Redesigning a nanobody against the flagellar protein FliT

The starting design is a 115-residue nanobody that lies against the helices of FliT, a flagellar protein from Rhodobacterales, gripping them with both its loops and its framework. Every structure here is computed, and changes in binding are judged by prediction rather than by experiment.

The target sequence: MMKLLTDRMLDRWISRLEKISDDLDDEIGWVCQEMVDTEWRLDRDEHDDEEEHVREQVADLGLREVSLWAQIDRAGLLLQKYTEERERRADLSNHARLSEMAMRGEVPA

The starting design: QVQLQESGGGLVQAGGSLRLSCAVSGIDIEDYPMYWYRQAPGKQRELVAIIGRFGKIKYADSAKGRFTISRDNTKNTVYLQMDNLKPEDTAVYYCNAKDAALNYWGQGTQVTVSS

Modelled complex:
Amino acid sequence: MMKLLTDRMLDRWISRLEKISDDLDDEIGWVCQEMVDTEWRLDRDEHDDEEEHVREQVADLGLREVSLWAQIDRAGLLLQKYTEERERRADLSNHARLSEMAMRGEVPA
Amino acid sequence: QVQLQESGGGLVQAGGSLRLSCAVSGIDIEDYPMYWYRQAPGKQRELVAIIGRFGKIKYADSAKGRFTISRDNTKNTVYLQMDNLKPEDTAVYYCNAKDAALNYWGQGTQVTVSS
């Protein structure tokens, strides 16, 4: 319930989501590189019976990649929502301030 | 049917620039993370850059500060701007898109940087 958060709590959630998103970006980069590195080894070592285990490792990395993108997307959507709400609150506060200044004659025509 | 078509490669002098394009059909790229990889002869394929569906970007260390990934969802196209090119950037560059069941690759475009 984003509307129940104070401005300070909202700011803390935005900061936490940014850190989570950065950590996920690092992890997805690592997983993607590990997949192609593992596939490269498989192509060079295809004559070994242990290569079925390597193929299973590639499949496991693929499942991890899908999970990571789901987490990245969820974090991105939440970050977008929280950022938009914070901007909405700032716009409403600025409008209220400008309206009060105009009512008191403090804003030039 | 999903197709990825890279273009913009070629021969360039060290210090020069190239802009690679990846035109995509069969999927809307706004729904997918998009990738650039490269592969030099005799070497393993190397991740270069990632752009997520919400615009989050990750570069490999070798690309940071010199390469810029971007997308144009209205043209369904992904770009890789490559500046200050070095001979070690010589490779075939591949565009890649993934979903849970499928992993789509382009044919690649050759980039050759002469000293």

Residues are numbered sequentially along each chain, not by an antibody scheme. The binder's Pro33, Tyr35 and Ile50 gather around the target's Trp69. In CDR2, Arg53, Lys56 and Lys58 pair with target aspartates, while Lys98 in CDR3 pairs with the target's Glu65. Framework residues 37, 44, 45 and 47 cover a stretch of FliT from Gly29 to Trp40.

Each design below alters the template, meaning the best design so far, and is compared with it. Changes are carried forward only when a design becomes the new template.

1. Pro33His replaces a CDR1 proline that rests against the target's Trp69. The change is predicted to boost binding, and this design becomes the template. Histidine keeps the same partner, and its flat aromatic ring may suit the tryptophan better than the puckered ring of proline does.

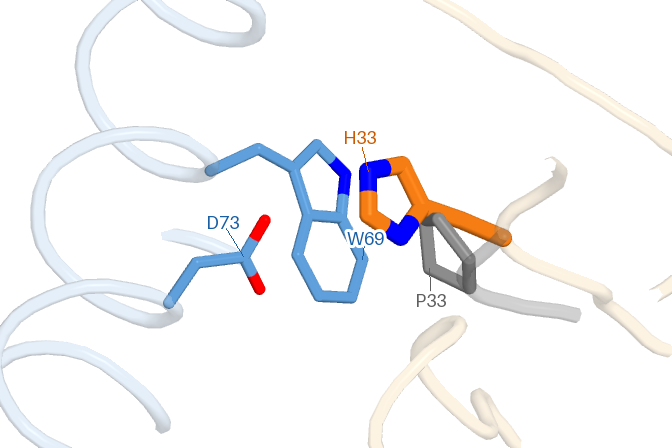
Pro33His near the target's Trp69 and Asp73, with the old side chain gray, the new one orange and target residues blue. The close-ups each come from a single predicted structure, whose polar contacts are dashed; the description keeps to bonds found in a majority of the models.

2. Ile50Tyr changes a CDR2 residue that touches the target's Ile28 and Trp69. This design underperforms badly in silico. The tyrosine leaves both hydrophobic partners and hydrogen bonds to the target's Asp25, while the binder's Tyr35 and Lys56 each lose a hydrogen bond. The longer, polar-tipped ring probably fits this greasy spot poorly.

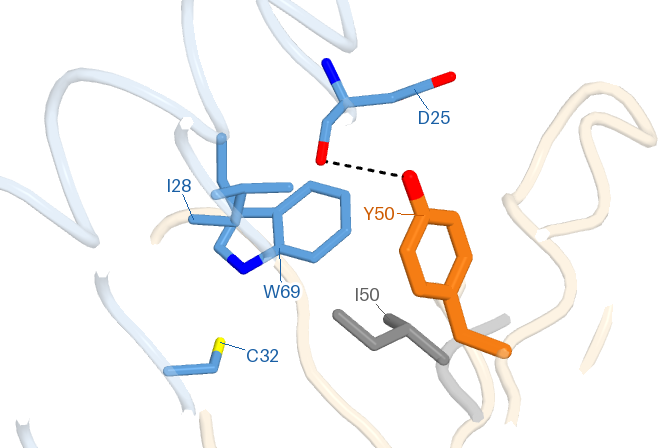
Ile50Tyr with the target's Asp25, Ile28, Cys32 and Trp69.

3. Tyr35Arg and Gly52Thr come together. Tyr35, in CDR1, sits against the target's Cys32 and hydrogen bonds to Glu65 and Trp69, while Gly52, in CDR2, only grazes Trp69. The pair is expected to reduce affinity sharply. No reliable binding arrangement emerges, so there are no new contacts to read, and either change could be responsible.

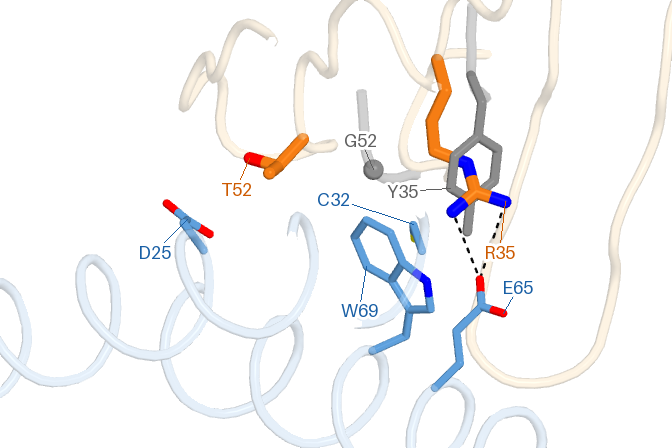
Tyr35Arg and Gly52Thr with the target's Asp25, Cys32, Glu65 and Trp69.

4. Lys98Gln neutralizes the CDR3 residue that forms a salt bridge with the target's Glu65. It is predicted to be very harmful. Glutamine leans on the target's Trp69 instead, and the binder's Ile50 and Lys56 lose contacts some distance away. Losing the charge pair may contribute, although the disturbance reaches beyond it.

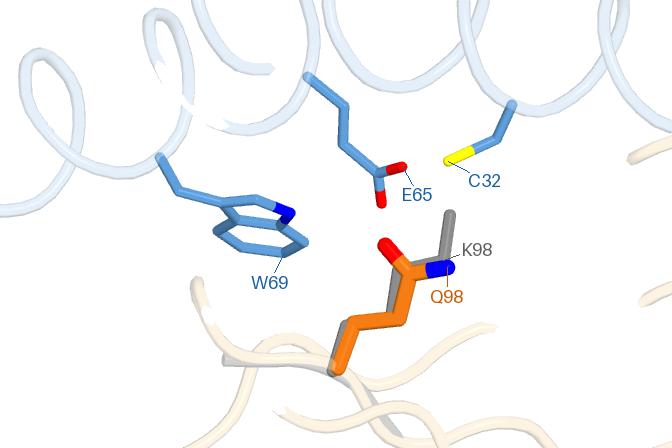
Lys98Gln with the target's Cys32, Glu65 and Trp69, the old binder laid onto the new pose.

5. Tyr35Val shrinks the residue touching the target's Cys32, Glu65 and Trp69, and Arg53Lys swaps a CDR2 side chain that only brushes the target's Asp73 in this template. Together they are predicted to diminish binding greatly. Lys53 gains a salt bridge to Asp73, but Val35 finds no lasting partner. The binder also shifts, breaking polar links made by its Arg45 and Lys56. The smaller residue at 35 is a plausible cause, though the pair cannot prove it.

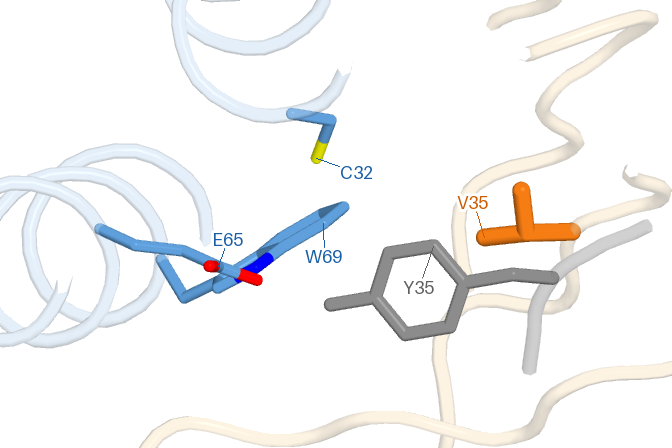
Tyr35Val with the target's Cys32, Glu65 and Trp69.

6. Phe54Tyr adds a hydroxyl to a CDR2 ring lying against the target's Asp73. The change is predicted to be harmless, but brings no gain. Tyrosine makes the same contact, and its hydroxyl appears to find nothing useful to do.

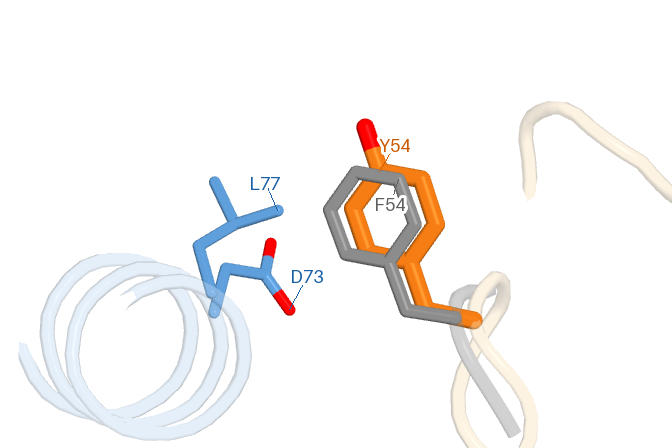
Phe54Tyr with the target's Asp73 and Leu77.

7. Phe54Trp puts a larger ring system in place of that same phenylalanine beside the target's Asp73. The design underperforms in silico. Tryptophan still touches Asp73, so the contacts do not explain the drop, though the extra bulk may be awkward here.

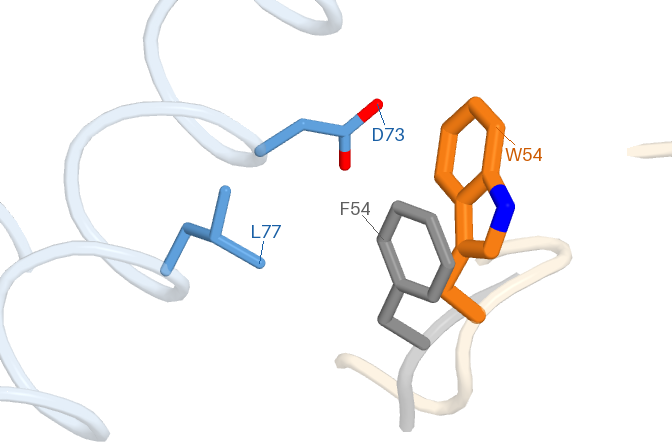
Phe54Trp with the target's Asp73 and Leu77.

8. Tyr35Ser, made alone, removes the ring that reaches the target's Cys32, Glu65 and Trp69. A large loss of affinity is expected. Serine holds no consistent contact with FliT, and the binder's Ile50 and Lys56 lose partners too. Such a short side chain probably leaves a gap beside Trp69.

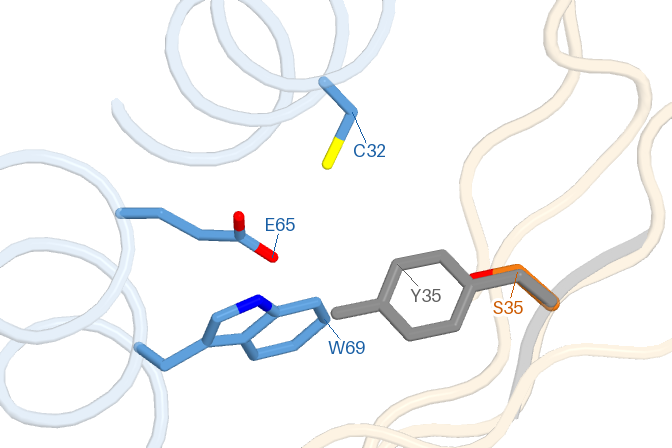
Tyr35Ser with the target's Cys32, Glu65 and Trp69.

9. His33Val replaces the histidine lying on the target's Trp69 with a small branched side chain. This is predicted to diminish binding severely. Valine still touches Trp69, and the binder's Arg45 even adds a contact with the target's Val36, so the contacts alone give no explanation. With histidine ahead of both proline and valine, a flat or polar ring may be what matters.

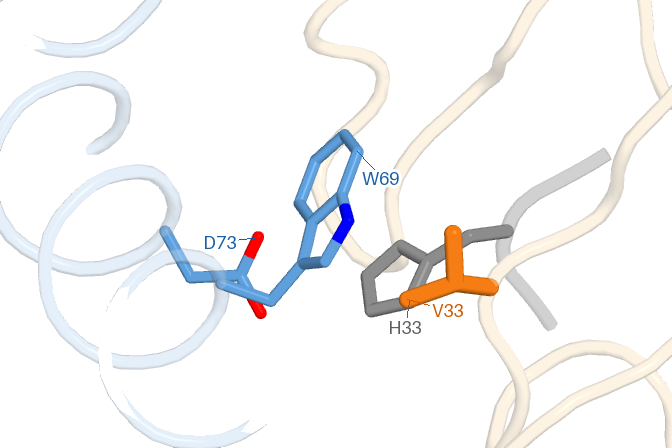
His33Val with the target's Trp69 and Asp73.

10. Lys98Arg and Ala100Ile alter two CDR3 residues, the first paired with the target's Glu65 and the second just within reach of its Val66. The design performs on a par with the template in silico. Arginine preserves the salt bridge and isoleucine settles against Val66, but that added hydrophobic contact yields no evident net benefit.

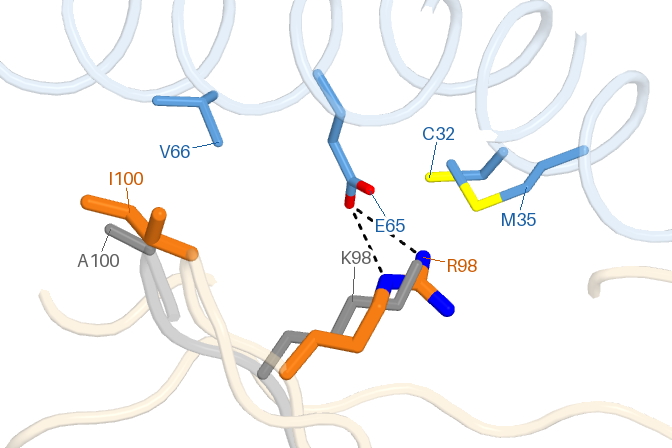
Lys98Arg and Ala100Ile with the target's Cys32, Met35, Glu65 and Val66.

11. Tyr35Trp and Phe54Trp enlarge two aromatics, one facing the target's Cys32, Glu65 and Trp69, the other its Asp73. The combination is predicted to be highly harmful, and the binder's placement becomes uncertain. Phe54Trp alone carries a smaller penalty, which suggests that tryptophan at 35 adds to the damage, perhaps through crowding.

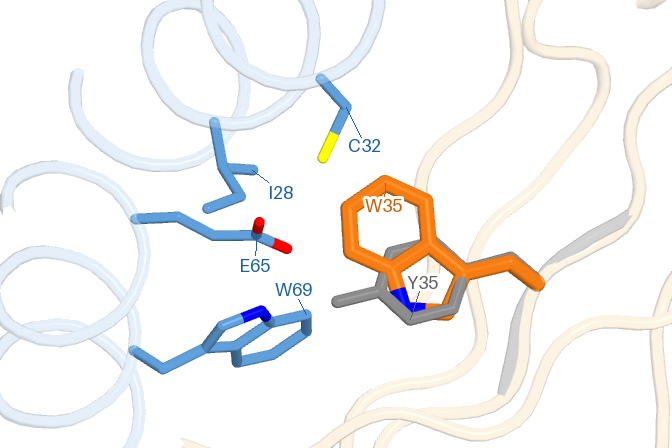
Tyr35Trp with the target's Ile28, Cys32, Glu65 and Trp69, the variant laid onto the earlier design's pose.

12. Ile50His brings a polar ring to the position touching the target's Ile28 and Trp69. It underperforms by a wide margin in silico. Like tyrosine, histidine turns to the target's Asp25, and the binder's Tyr35 loses its hydrogen bonds to Glu65 and Trp69. New contacts from His33 and Phe54 evidently do not compensate. Both results point to a preference for an aliphatic side chain at 50.

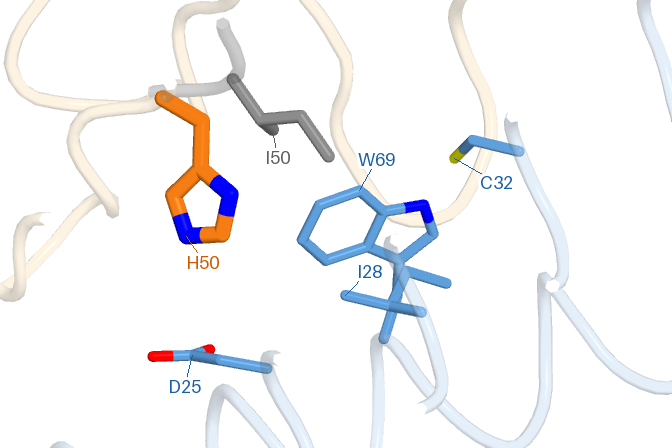
Ile50His with the target's Asp25, Ile28, Cys32 and Trp69.

13. Gly52Leu adds a side chain where the CDR2 backbone skims the target's Trp69. The change is expected to reduce affinity drastically, leaving no dependable model of the complex. There may be no room for a side chain, or the loop may need the flexibility of glycine. Either would also fit the result with threonine in design 3.

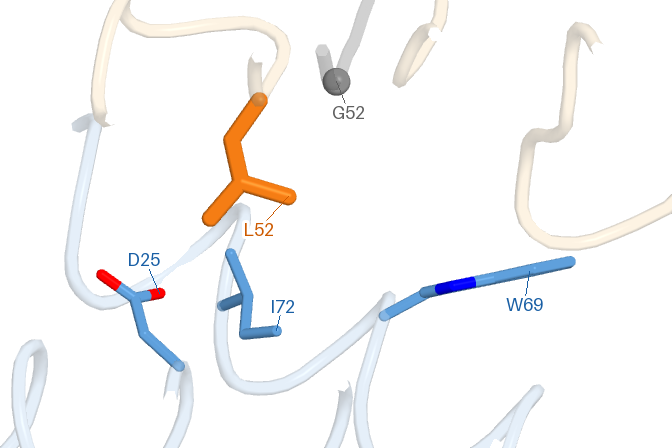
Gly52Leu with the target's Asp25, Trp69 and Ile72.

14. Ile57Tyr changes a CDR2 residue that has only a faint contact with the target's Asp25. It is predicted to diminish binding. Tyrosine is just as peripheral, but the binder's Ile50 loses touch with the target's Ile28, so the larger residue may act indirectly by nudging the loop.

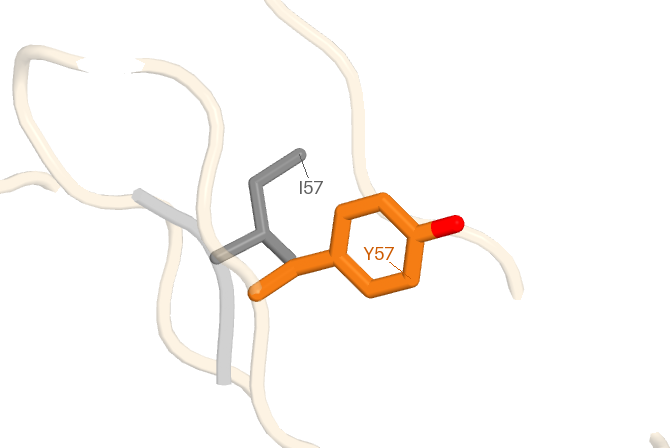
Ile57Tyr, with no target residue close enough to be drawn.

15. Lys56Arg replaces a CDR2 lysine that hydrogen bonds to the target's Ser21, forms a salt bridge with Asp25 and touches Ile72. This design outperforms the template in silico and takes its place. Arginine trades the Ser21 hydrogen bond for simple contact, stays against Ile72, and forms salt bridges with both Asp22 and Asp25. Its broad guanidinium group seems well suited to spanning two carboxylates.

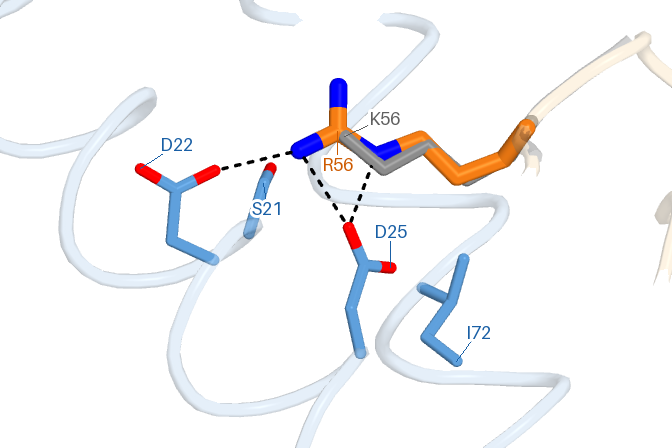
Lys56Arg with the target's Ser21, Asp22, Asp25 and Ile72.

16. Phe54Tyr returns on the template carrying Arg56, where the phenylalanine still lies against the target's Asp73. Affinity is expected to stay about the same. Tyrosine again keeps that contact, suggesting that the hydroxyl is tolerated and no more.

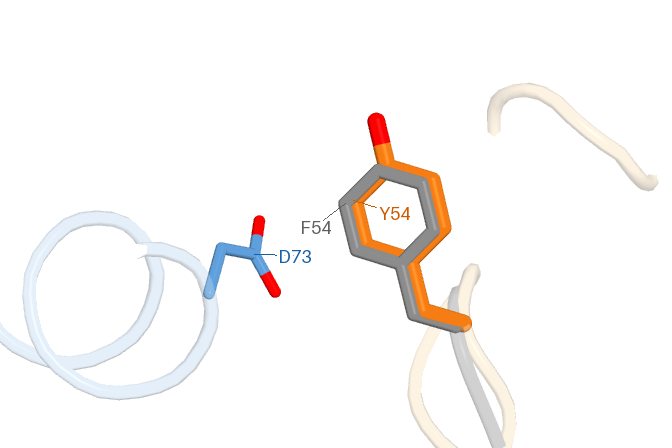
Phe54Tyr with the target's Asp73.

17. Tyr35Ile and Lys98Ser remove both of the side chains that bond to the target's Glu65, with Tyr35 also contacting its Cys32 and Trp69. The pair is predicted to be harmless, roughly matching the template. Both new residues touch Trp69. The binder's His33 gains a hydrogen bond to the target's Asp73 and Phe54 reaches Gly76 and Leu77, while Ile50 and Arg56 lose contacts. This rearrangement may offset the losses, or Arg56 may make the template more forgiving. Either way, the bonds to Glu65 are not always required.

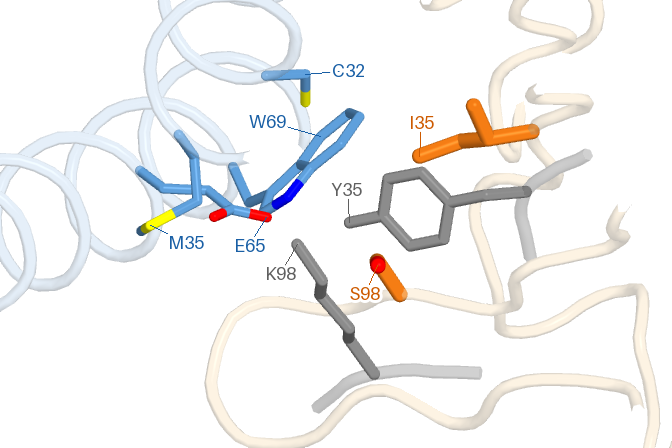
Tyr35Ile and Lys98Ser with the target's Cys32, Met35, Glu65 and Trp69.

18. Phe54Leu and Lys58Ile make two CDR2 positions aliphatic. Phe54 rests on the target's Asp73, while Lys58 lies along Asp25 and forms a salt bridge with Asp26. The pair is predicted to be helpful, and this design becomes the template. Leu54 touches the target's Leu77 as well as Asp73, and Ile58 stays against Asp25 without the salt bridge. Ile50 and Arg56 give up some packing. A better hydrophobic fit may outweigh those losses, but neither change can be credited separately.

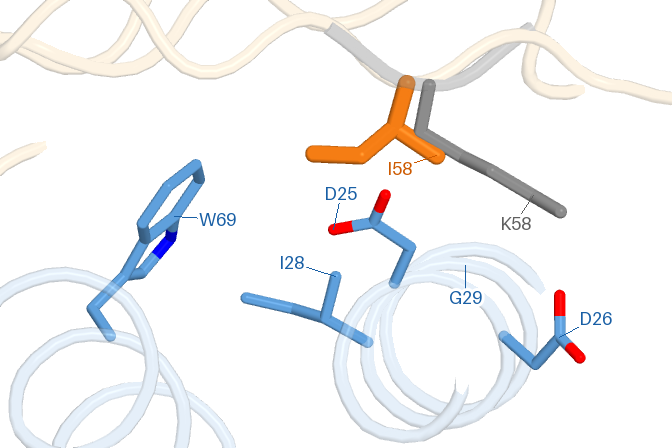
Lys58Ile with the target's Asp25, Asp26, Ile28, Gly29 and Trp69.

19. Ile57Val in CDR2 and Ala100Tyr in CDR3 change residues that hardly reach the target's Asp25 and Val66, respectively. The predicted effect on binding is neutral. Val57 remains marginal and Tyr100 lies against Val66. As in design 10, a larger residue at 100 adds contact without a visible reward.

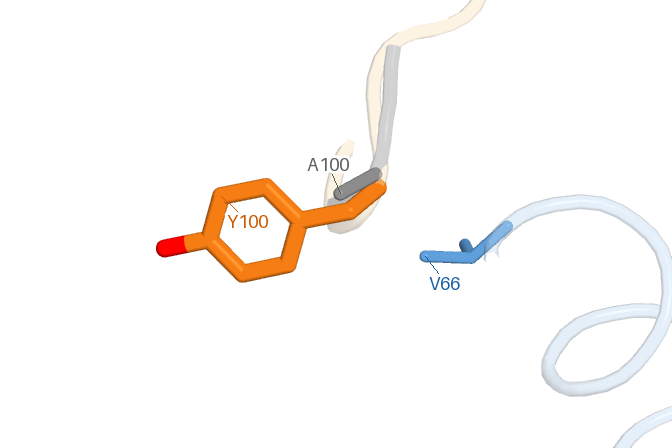
Ala100Tyr with the target's Val66.

The best design overall is design 18, which carries Pro33His, Phe54Leu, Lys56Arg and Lys58Ile. It far outperforms the starting design in silico, and its interface is predicted with confidence.

The final sequence: QVQLQESGGGLVQAGGSLRLSCAVSGIDIEDYHMYWYRQAPGKQRELVAIIGRLGRIIYADSAKGRFTISRDNTKNTVYLQMDNLKPEDTAVYYCNAKDAALNYWGQGTQVTVSS

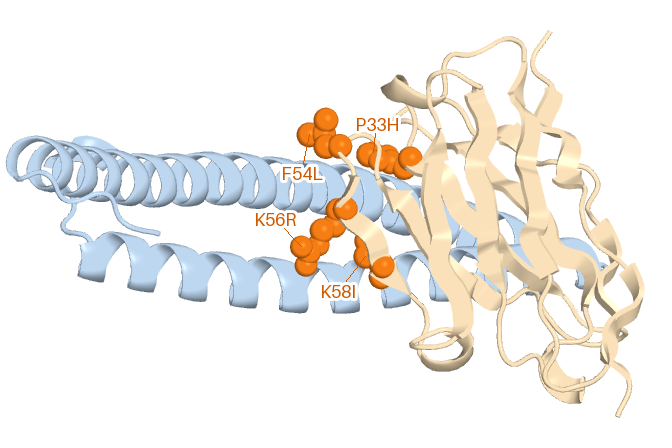
The whole final complex, with the target pale blue, the binder pale orange and the side chains that differ from the start as orange spheres.

The predictions favor a binder that fits closely around FliT's Trp69, with histidine at 33, isoleucine at 50 and glycine at 52. They disfavor valine at 33, polar rings at 50 and added bulk at 52. Tyrosine is the safest choice at 35, alongside lysine or arginine at 98 facing the target's Glu65. Most departures from that arrangement fare poorly, although Ile35 with Ser98 is tolerated on a template carrying Arg56.

Along CDR2, the predictions favor arginine at 56 to span the target's Asp22 and Asp25, and the combination of leucine at 54 with isoleucine at 58. Tryptophan at 54 and tyrosine at 57 are best avoided, and enlarging position 100 shows no benefit. The binder's Arg53 pairs with the target's Asp73, and framework residues Tyr37, Gln44, Arg45, Leu47 and Trp105 hold the patch around the target's Gln33 and Val36. None of these is changed on its own, so their preferences remain open.